# Reviewing mutations in an antibody Fv against barstar

The target is barstar, the RNase (barnase) inhibitor, from Testudinibacter.

Target sequence: MEIVLNGDNISCETDFYNELCSQNPDFGFYFGRNLSALKDYIGLLDGYTIKWLNHNRSKNKLMGDYDKIINIFLDRNENILKKELGEHRIINLILC

Starting Fv, numbered sequentially along each chain: VH: QVQLVQSGGGLVQPGGSLRVSCAASGFTFSDYAMDWVRQAPGKGFEWVGRSGSKTDNFTTEYAASVRGRFTISRHTSEDLLYLELNTVKTEDTAVYFCARAPEINYSGVRMPGPLDIWGQGTMVTVSS VL: DIQMTQSPSSVSASVGDRVIITCRASQGIYKLLAWYQQKPGRAPRLLIYDASKLESGVPSRFSGRGSGTEFTLTINSLQPEDFATYYCQQGYSTPYTFGGGTKVEIK

Backbone model:
């Protein structure tokens, strides 16, 4: 599964969640669209490849929230590795 | 041979300006993030800033201590990295190093990594 | 900013000794930590990246370990060329801060 995020259109953390929800219907109505909700729901992205095009434009607008989002992906992948859940479940985040 | 060769530097008065240059060879310059790091005499290191790779459209980032005063830029066709120091202060006195940050894949996230190739350093002295 | 606290500030050691240098981050940084060696008047050399991965061309007597907030660099059987100052650097968030350094001196 592949998700392509247009970094030109991500100016706040809500924009990031909107992009993810538009491409993964399993997030559902109750997804809270914040960092805590992303952390709770991150497993729905297991095995995805996510290309974040023009990520530096997003980074400039997101400021410190950019790093917090990246860290949620890191936390999930570290847990997959530590619990030996399988390399096929690693979320591949490509910062373009 | 992969290398970074620095030039420029020297003595500058407080409030003045100076440019330090870094010439890359032996690798595809535009494919790498490039950092500036400084070391005050007898002290440790301070990260100064980064020019992202071509993938990042060479977007720059700066430490708060130099933001608004220093400018990082590239002359990509000549494989040159620049640091322009403006409105310098005595606390800017240091050896300035350019360094290369290769892309790493850390737990599925591709990002610039640690500094694998360093220039020889260029002394900048800000004297009152 | 993430504070990187390195200890000890200096070590007097003999050839053949084991040397252990520690680095502590003020918050979790996963394994996004590098170790560098610097000899006087020289540029630093990358030794270890991702906390424990040995850079190409670095002798196997160097090893790193740790994650989260606590990290160590170990030099097994110190050699004459290992007398230098060692620095850690976090790669987790800007500014990418360094530890204060550990000078390894001949006893």
């Amino acid at each position: 599964m592949e998700i392509v995020l247009n970094g030109d259109n991500i100016s706040c953390e809500t924009d990031f969640y909107n992009e993810l929800c538009s491409q993964n219907p399993d997030f559902g109505f109750y997804f809270g669209r914040n960092l805590s909700a992303l952390k709770d729901y991150i497993g729905l992205l297991d095995g995805y490849t996510i290309k974040w095009l023009n990520h530096n434009r997003s980074k400039n607008k997101l400021m410190g929230d950019y790093d917090k989002i990246i860290n949620i992906f890191l936390d999930r992948n570290e847990n997959i590795l530590k619990k030996e859940l399988g390399e096929h479940r690693i979320i591949n985040l490509i910062l373009c | 041979q992969v290398q970074l060769v620095q030039s420029g530097g020297g003595l500058v008065q407080p409030g003045g300006s100076l440019r330090v240059s870094c010439a890359a060879s032996g690798f595809t310059f535009s494919d790498y993030a490039m950092d500036w790091v400084r070391q005050a005499p007898g002290k440790g290191f301070e990260w100064v800033g980064r020019s992202g790779s071509k993938t990042d459209n060479f977007t720059t980032e700066y430490a708060a201590s130099v933001r608004g005063r220093f400018t990082i830029s590239r002359h990509t066709s000549e494989d040159l990295l620049y640091l322009e120091l403006n409105t310098v202060k005595t606390e800017d006195t240091a050896v300035y190093f350019c360094a290369r940050a290769p892309e790493i894949n850390y737990s599925g996230v591709r990002m610039p990594g640690p500094l694998d190739i360093w220039g020889q350093g260029t002394m900048v002295t800000v004297s009152s | 900013d993430i504070q990187m606290t390195q200890s000890p500030s200096s070590v007097s050691a003999s050839v053949g000794d084991r040397v252990i240098i520690t680095c502590r981050a003020s918050q979790g940084i996963y394994k996004l930590l590098a170790w560098y060696q610097q000899k006087p008047g020289r540029a630093p050399r990358l030794l270890i990246y991702d906390a424990s991965k040995l850079e190409s061309g670095v002798p196997s007597r160097f090893s790193g370990r740790g994650s989260g907030t606590e990290f160590t660099l170990t030099i097994n059987s110190l050699q004459p060329e290992d007398f230098a100052t060692y620095y850690c650097q976090q790669g987790y968030s800007t500014p990418y801060t360094f530890g204060g350094g550990t000078k390894v001196e001949i006893k």

Every structure and binding outcome here is a computed prediction, with no measured affinity behind it.

## Candidate 1: VH D56→Y / VH G108→Q

VH D56, in CDR-H2, grazes target C96, while VH G108, in CDR-H3, forms a backbone-to-backbone hydrogen bond with target L93. The candidate is predicted to bind much more weakly than the starting design, which remains the current lead.

No reliable binding pose emerges. A side chain at VH 108 may crowd the pairing with the target strand, but the effects of the two mutations cannot be separated here.

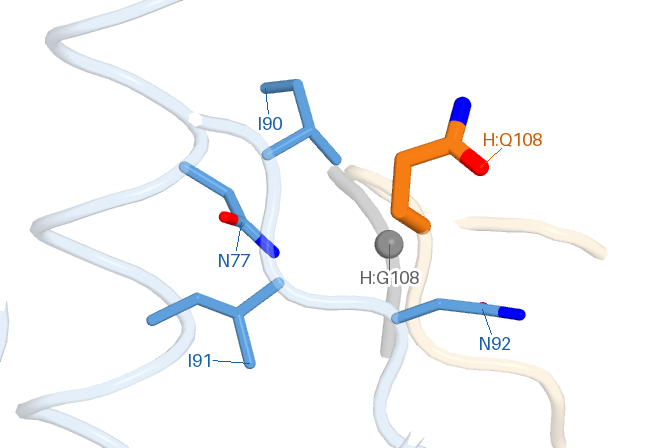
VH G108→Q, with the old residue in gray, the new side chain in orange, and target N77, I90, I91 and N92 in blue. Only one of the repeated predictions is pictured each time, with dashes for its possible hydrogen bonds; only those that persist from model to model count as bonds in the text.

## Candidate 2: VH N57→F / VL S93→V

Neither VH N57 in CDR-H2 nor VL S93 in CDR-L3 touches the target consistently. With both replaced, the Fv is expected to be a much weaker binder than the current lead.

Its placement on the target becomes uncertain. Both mutations trade a polar group for a hydrophobic one, but the contacts do not explain the loss.

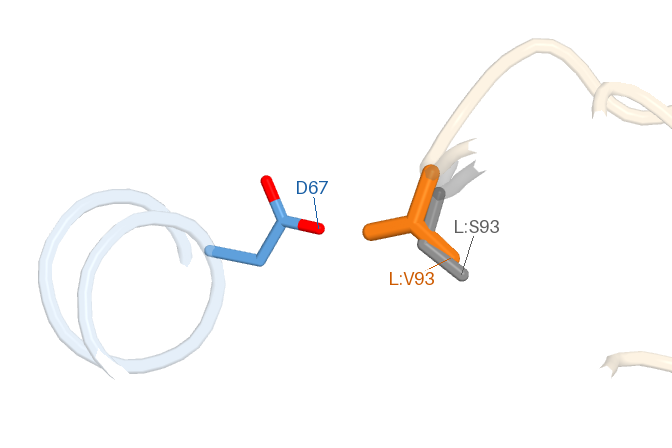
VL S93→V laid onto the earlier design's pose, beside target D67.

## Candidate 3: VH Y106→H

VH Y106, in CDR-H3, rests against L74 on a target helix. The histidine version is predicted to bind more weakly.

It has no dependable pose from which to read contacts. The smaller, more polar ring probably covers the leucine less well.

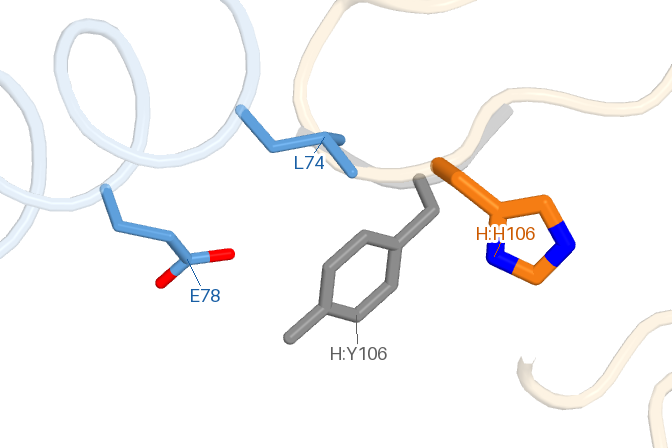
VH Y106→H with target L74 and E78.

## Candidate 4: VH R110→T / VL L32→Y

VH R110, in CDR-H3, pairs its backbone with that of target L93 and lies against target I94. VL L32, in CDR-L1, has no stable contact. Together these mutations are expected to give a much weaker binder.

The complex cannot be modelled with confidence. Threonine may cover target I94 poorly, or the added tyrosine may disturb neighbouring loops.

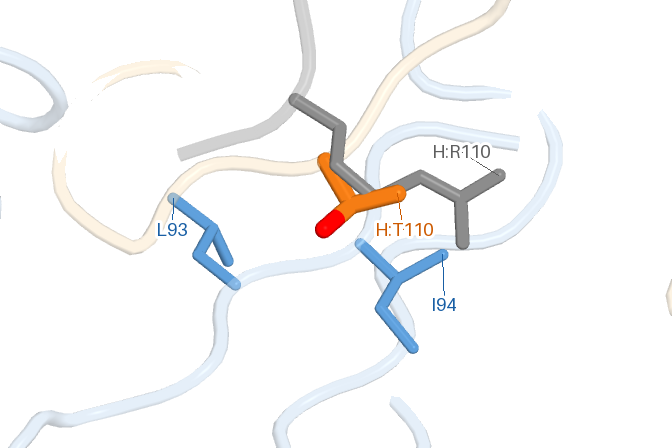
VH R110→T with target L93 and I94.

## Candidate 5: VH G108→L

This time VH G108, whose backbone bonds to target L93, changes alone. The Fv is predicted to bind far more weakly.

Again there is no reliable pose. Both leucine and the earlier glutamine accompany a large loss, which suggests that this position needs glycine's small size or backbone freedom to meet the target strand.

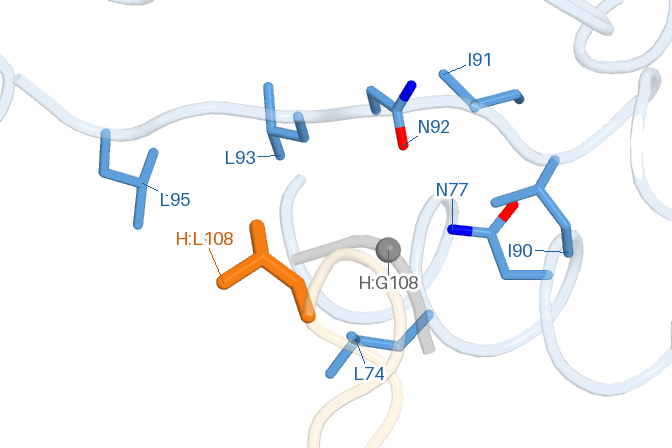
VH G108→L among target L74, N77, I90, I91, N92, L93 and L95.

## Candidate 6: VH M111→I

VH M111 sits in CDR-H3 without a persistent target contact. Isoleucine here is expected to make a weaker binder.

The new side chain does rest against target L95, so an added contact need not help. Its β-branched shape may strain the loop beside the paired backbone.

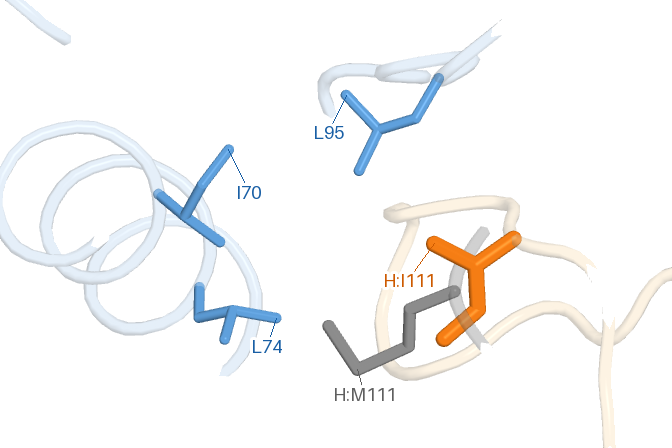
VH M111→I with target I70, L74 and L95.

## Candidate 7: VH D56→W / VL Y92→W

VH D56 only brushes target C96, and VL Y92, in CDR-L3, has no consistent partner. The double tryptophan candidate is predicted to bind much more weakly.

No trustworthy pose is found. Either large ring could be hard to accommodate, and neither can be blamed alone.

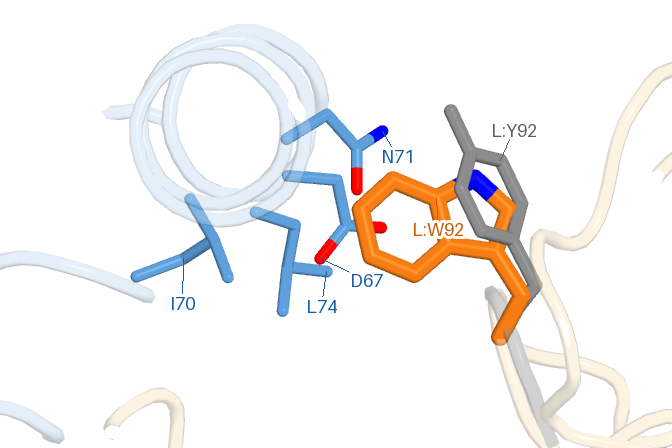
VL Y92→W laid onto the earlier design's pose, with target D67, I70, N71 and L74.

## Candidate 8: VH R110→Y / VL Y92→L

VH R110 bonds to the backbone of target L93 and leans on target I94, whereas VL Y92 makes no lasting contact. This candidate is predicted to bind about as tightly as the current lead and is not carried forward.

VH Y110 keeps the arginine's contacts, suggesting that the backbone and a sizeable side chain matter more there than charge. VL L92 meets target D67 and N71. Elsewhere, VH D56 hydrogen-bonds to target N56, VH V109 reaches target F73, and the VL G28 backbone bonds to target N71. VH Y106, however, leaves target L74, which may offset the gains.

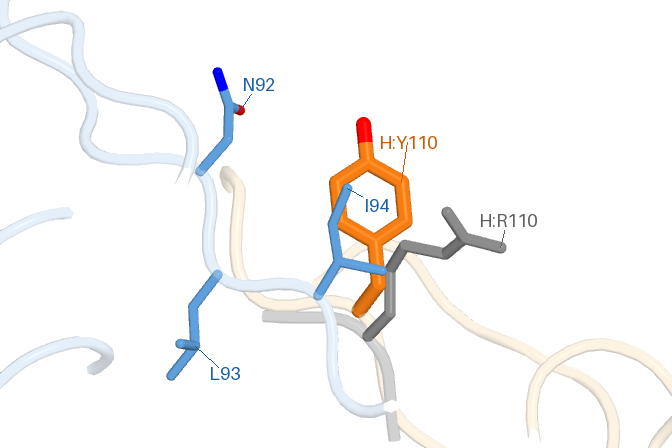
VH R110→Y with target N92, L93 and I94.

## Candidate 9: VL S93→K

VL S93 has no regular partner on the target. With lysine in its place, predicted binding is essentially unchanged, and the current lead stays.

VL K93 forms a salt bridge with target D67, and VH N57 gains a hydrogen bond to target N54. The cost of desolvating and ordering a flexible lysine may cancel the benefit of pairing its charge.

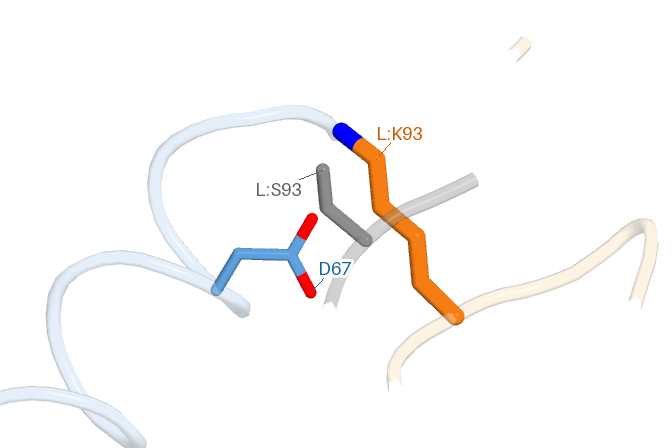
VL S93→K with target D67.

## Candidate 10: VH F58→Y

VH F58, in CDR-H2, does not engage the target steadily. The tyrosine variant is expected to be neither a stronger nor a weaker binder, and it is not kept.

VH Y58 finds no stable contact either, so its added hydroxyl probably has little to act on.

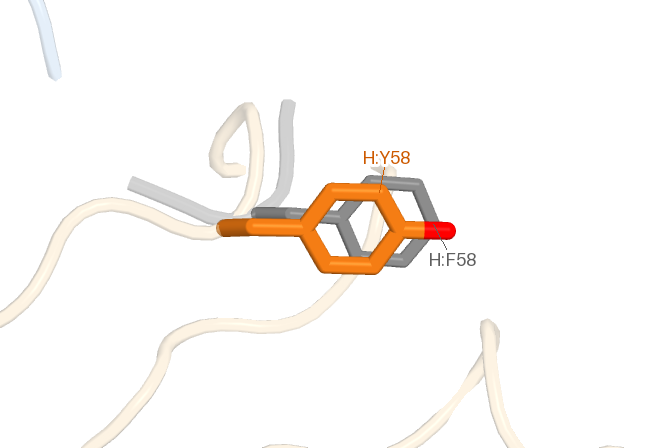
VH F58→Y, with no target residue close enough to be drawn.

## Candidate 11: VL Y30→D

VL Y30, in CDR-L1, lies against N71 and L74 on the target helix. Aspartate here is expected to give a far weaker binder.

The pose becomes unreliable. A short, charged side chain is probably a poor cover for target L74, and nearby target D75 and E78 may repel it.

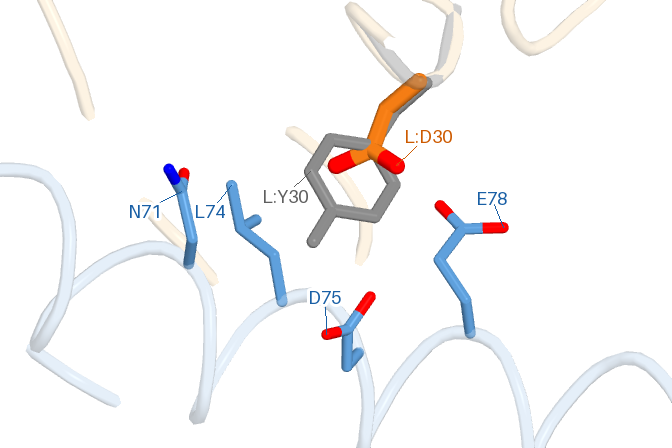
VL Y30→D laid onto the earlier design's pose, with target N71, L74, D75 and E78.

## Candidate 12: VH D56→N

VH D56 makes only glancing contact with C96, the last residue of the target chain. With asparagine, the Fv is predicted to bind much more tightly and becomes the current lead.

VH N56 sits against target C96 and hydrogen-bonds to its backbone. Further hydrogen bonds appear from VL S93 to target D67 and from VL T94 to target K59. Asparagine keeps aspartate's size but removes the charge and adds a hydrogen-bond donor. That likely suits the backbone oxygens at the chain end, which an aspartate would tend to repel.

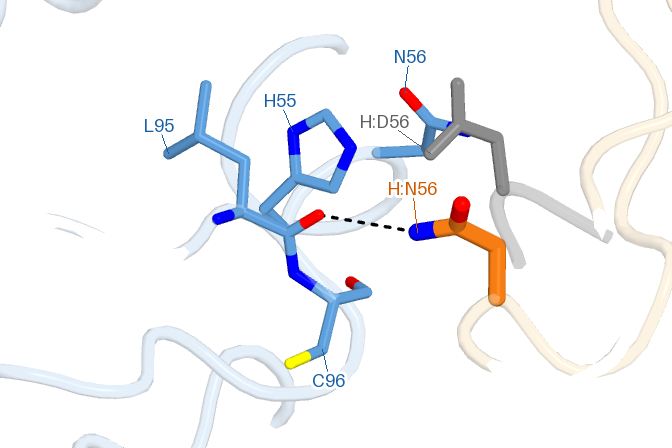
VH D56→N with target H55, N56, L95 and C96.

## Candidate 13: VH S107→A / VH M111→R

In CDR-H3 of the current lead, the VH S107 backbone hydrogen-bonds to target N77, and VH M111 just skims target L95. The pair is expected to make a stronger binder, and both mutations join VH N56 in the current lead.

VH A107 keeps the backbone bond, which needs no serine hydroxyl, and VH R111 still only skims target L95. These contacts do not explain the gain, and neither mutation can take the credit alone.

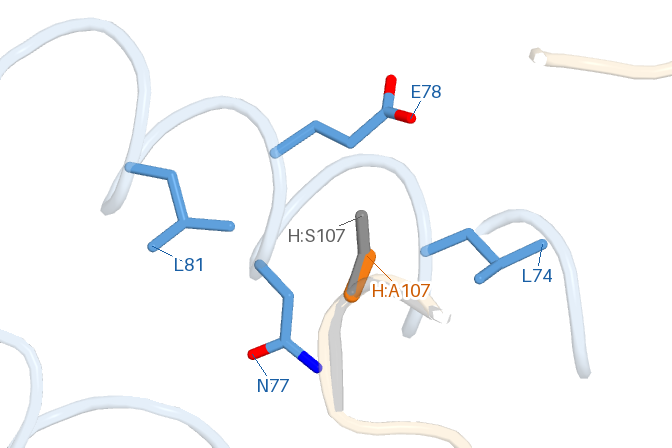
VH S107→A with target L74, N77, E78 and L81.

## Candidate 14: VH N56→D

VH N56 now hydrogen-bonds to target N56, as well as touching target C96 and bonding to its backbone. With aspartate restored, the Fv is predicted to bind much more weakly, so asparagine stays.

VH D56 exchanges those contacts for a hydrogen bond to target H55. The same preference in a second background supports the inference that this site favors a neutral donor.

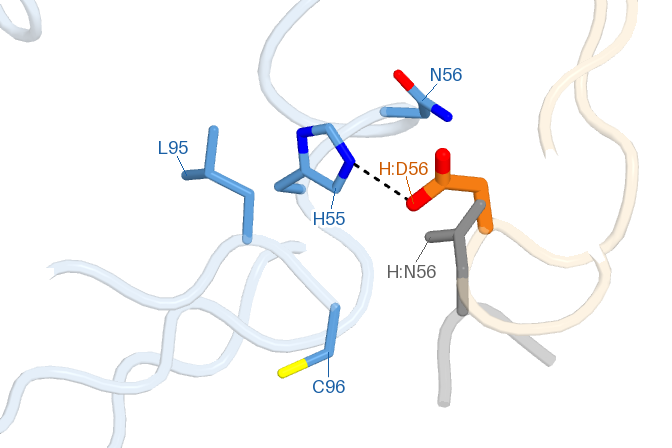
VH N56→D with target H55, N56, L95 and C96.

## Candidate 15: VL Y92→A

In the current lead, VL Y92 rests on target D67 and hydrogen-bonds to target N71. Cutting it back to alanine is expected to leave a much weaker binder.

VL A92 holds no steady contact, probably because it is too short to reach the helix. Leucine did reach it in candidate 8, albeit alongside another mutation, so size may matter more than the ring itself.

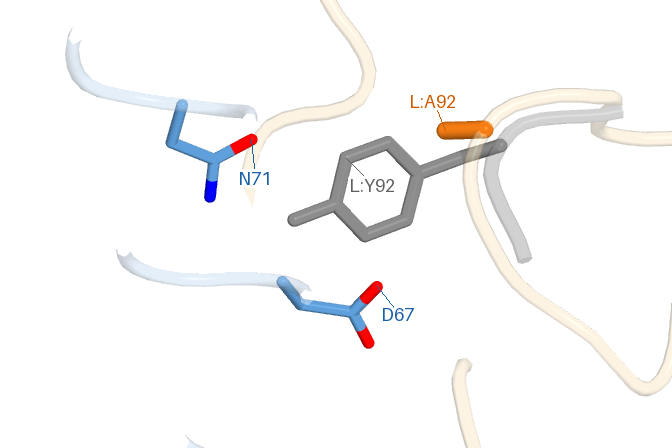
VL Y92→A with target D67 and N71.

## Candidate 16: VL Y30→L

VL Y30 now hydrogen-bonds to target N71 and D75 and lies across target N71, L74 and E78. The leucine candidate is predicted to bind far more weakly than the current lead.

VL L30 touches only target L74. VH N56 also loses its bonds to target N56 and the C96 backbone, and VH Y106 loses its bond to target E78. Since neither aspartate nor leucine substitutes, this helix face seems to need tyrosine's combination of a broad ring and a hydroxyl.

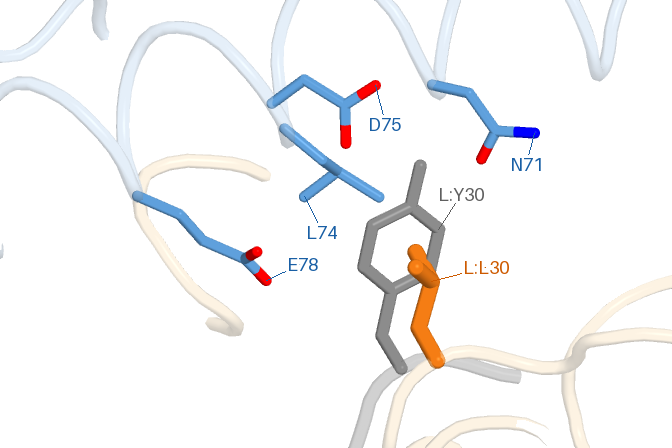
VL Y30→L with target N71, L74, D75 and E78.

## Candidate 17: VH P112→V

VH P112, in CDR-H3, has no sustained contact with the target. The valine variant is expected to be a stronger binder and becomes the current lead.

VH V112 makes no sustained contact either, but the interface shifts elsewhere. VL Y92 settles against target N71, while target K59 gives up a salt bridge with VH E61 and gains hydrogen bonds to VL S93 and the VL T94 backbone. The benefit is probably indirect, perhaps from releasing proline's constraint on the loop.

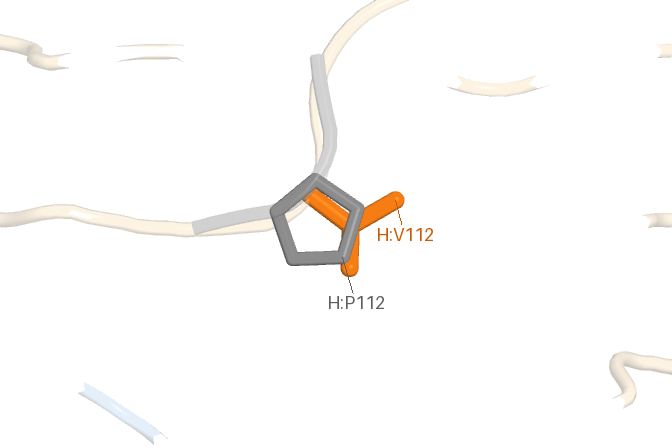
VH P112→V, with no target residue near enough to be drawn.

## The final design: VH D56→N / VH S107→A / VH M111→R / VH P112→V

Candidate 17 is the best design overall. It is predicted to bind much more tightly than the starting Fv, and its interface is modelled with confidence.

Final Fv: VH: QVQLVQSGGGLVQPGGSLRVSCAASGFTFSDYAMDWVRQAPGKGFEWVGRSGSKTNNFTTEYAASVRGRFTISRHTSEDLLYLELNTVKTEDTAVYFCARAPEINYAGVRRVGPLDIWGQGTMVTVSS VL: DIQMTQSPSSVSASVGDRVIITCRASQGIYKLLAWYQQKPGRAPRLLIYDASKLESGVPSRFSGRGSGTEFTLTINSLQPEDFATYYCQQGYSTPYTFGGGTKVEIK

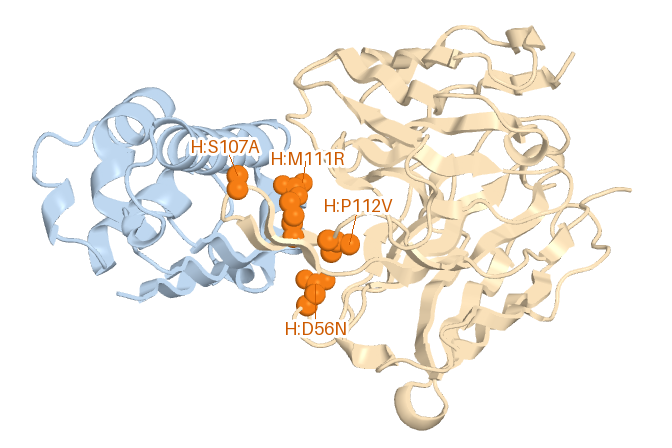
The whole final complex, with the target in pale blue, the binder in pale orange, and side chains that differ from the start as orange spheres.

## What this target wants from a binder

The predictions favor a CDR-H3 that pairs its backbone with the target's last strand, through VH G108 and R110 at target L93 and L95. Between them, hydrophobic VH V109 contacts target L74, L93 and L95, although no candidate tests it. Glycine is favored at VH 108, and VH 110 appears to suit a side chain large enough to cover target I94, such as arginine or tyrosine.

Along the target helix, the predictions favor tyrosines that both pack and hydrogen-bond: VH Y106 at target L74 and E78, VL Y30 between target N71 and E78, and VL Y92 at target D67 and N71. Near target C96 they favor a neutral amide at VH 56. Polar residues complete the modelled interface, with VH N57 at target N54, framework VH E61 at target N56, and VL S93 and T94 at target K59. VH V112 and the VH A107 / R111 pair are also favored, without new direct contacts of their own.

The predictions argue against aspartate at VH 56, histidine at VH 106, bulk at VH 108, isoleucine at VH 111, aspartate or leucine at VL 30, and truncation at VL 92. Aromatic residues at VH 56 and 57 are suspect, though they appear only in double mutants. An extra salt bridge or hydrophobic contact is not by itself a reason to expect tighter binding.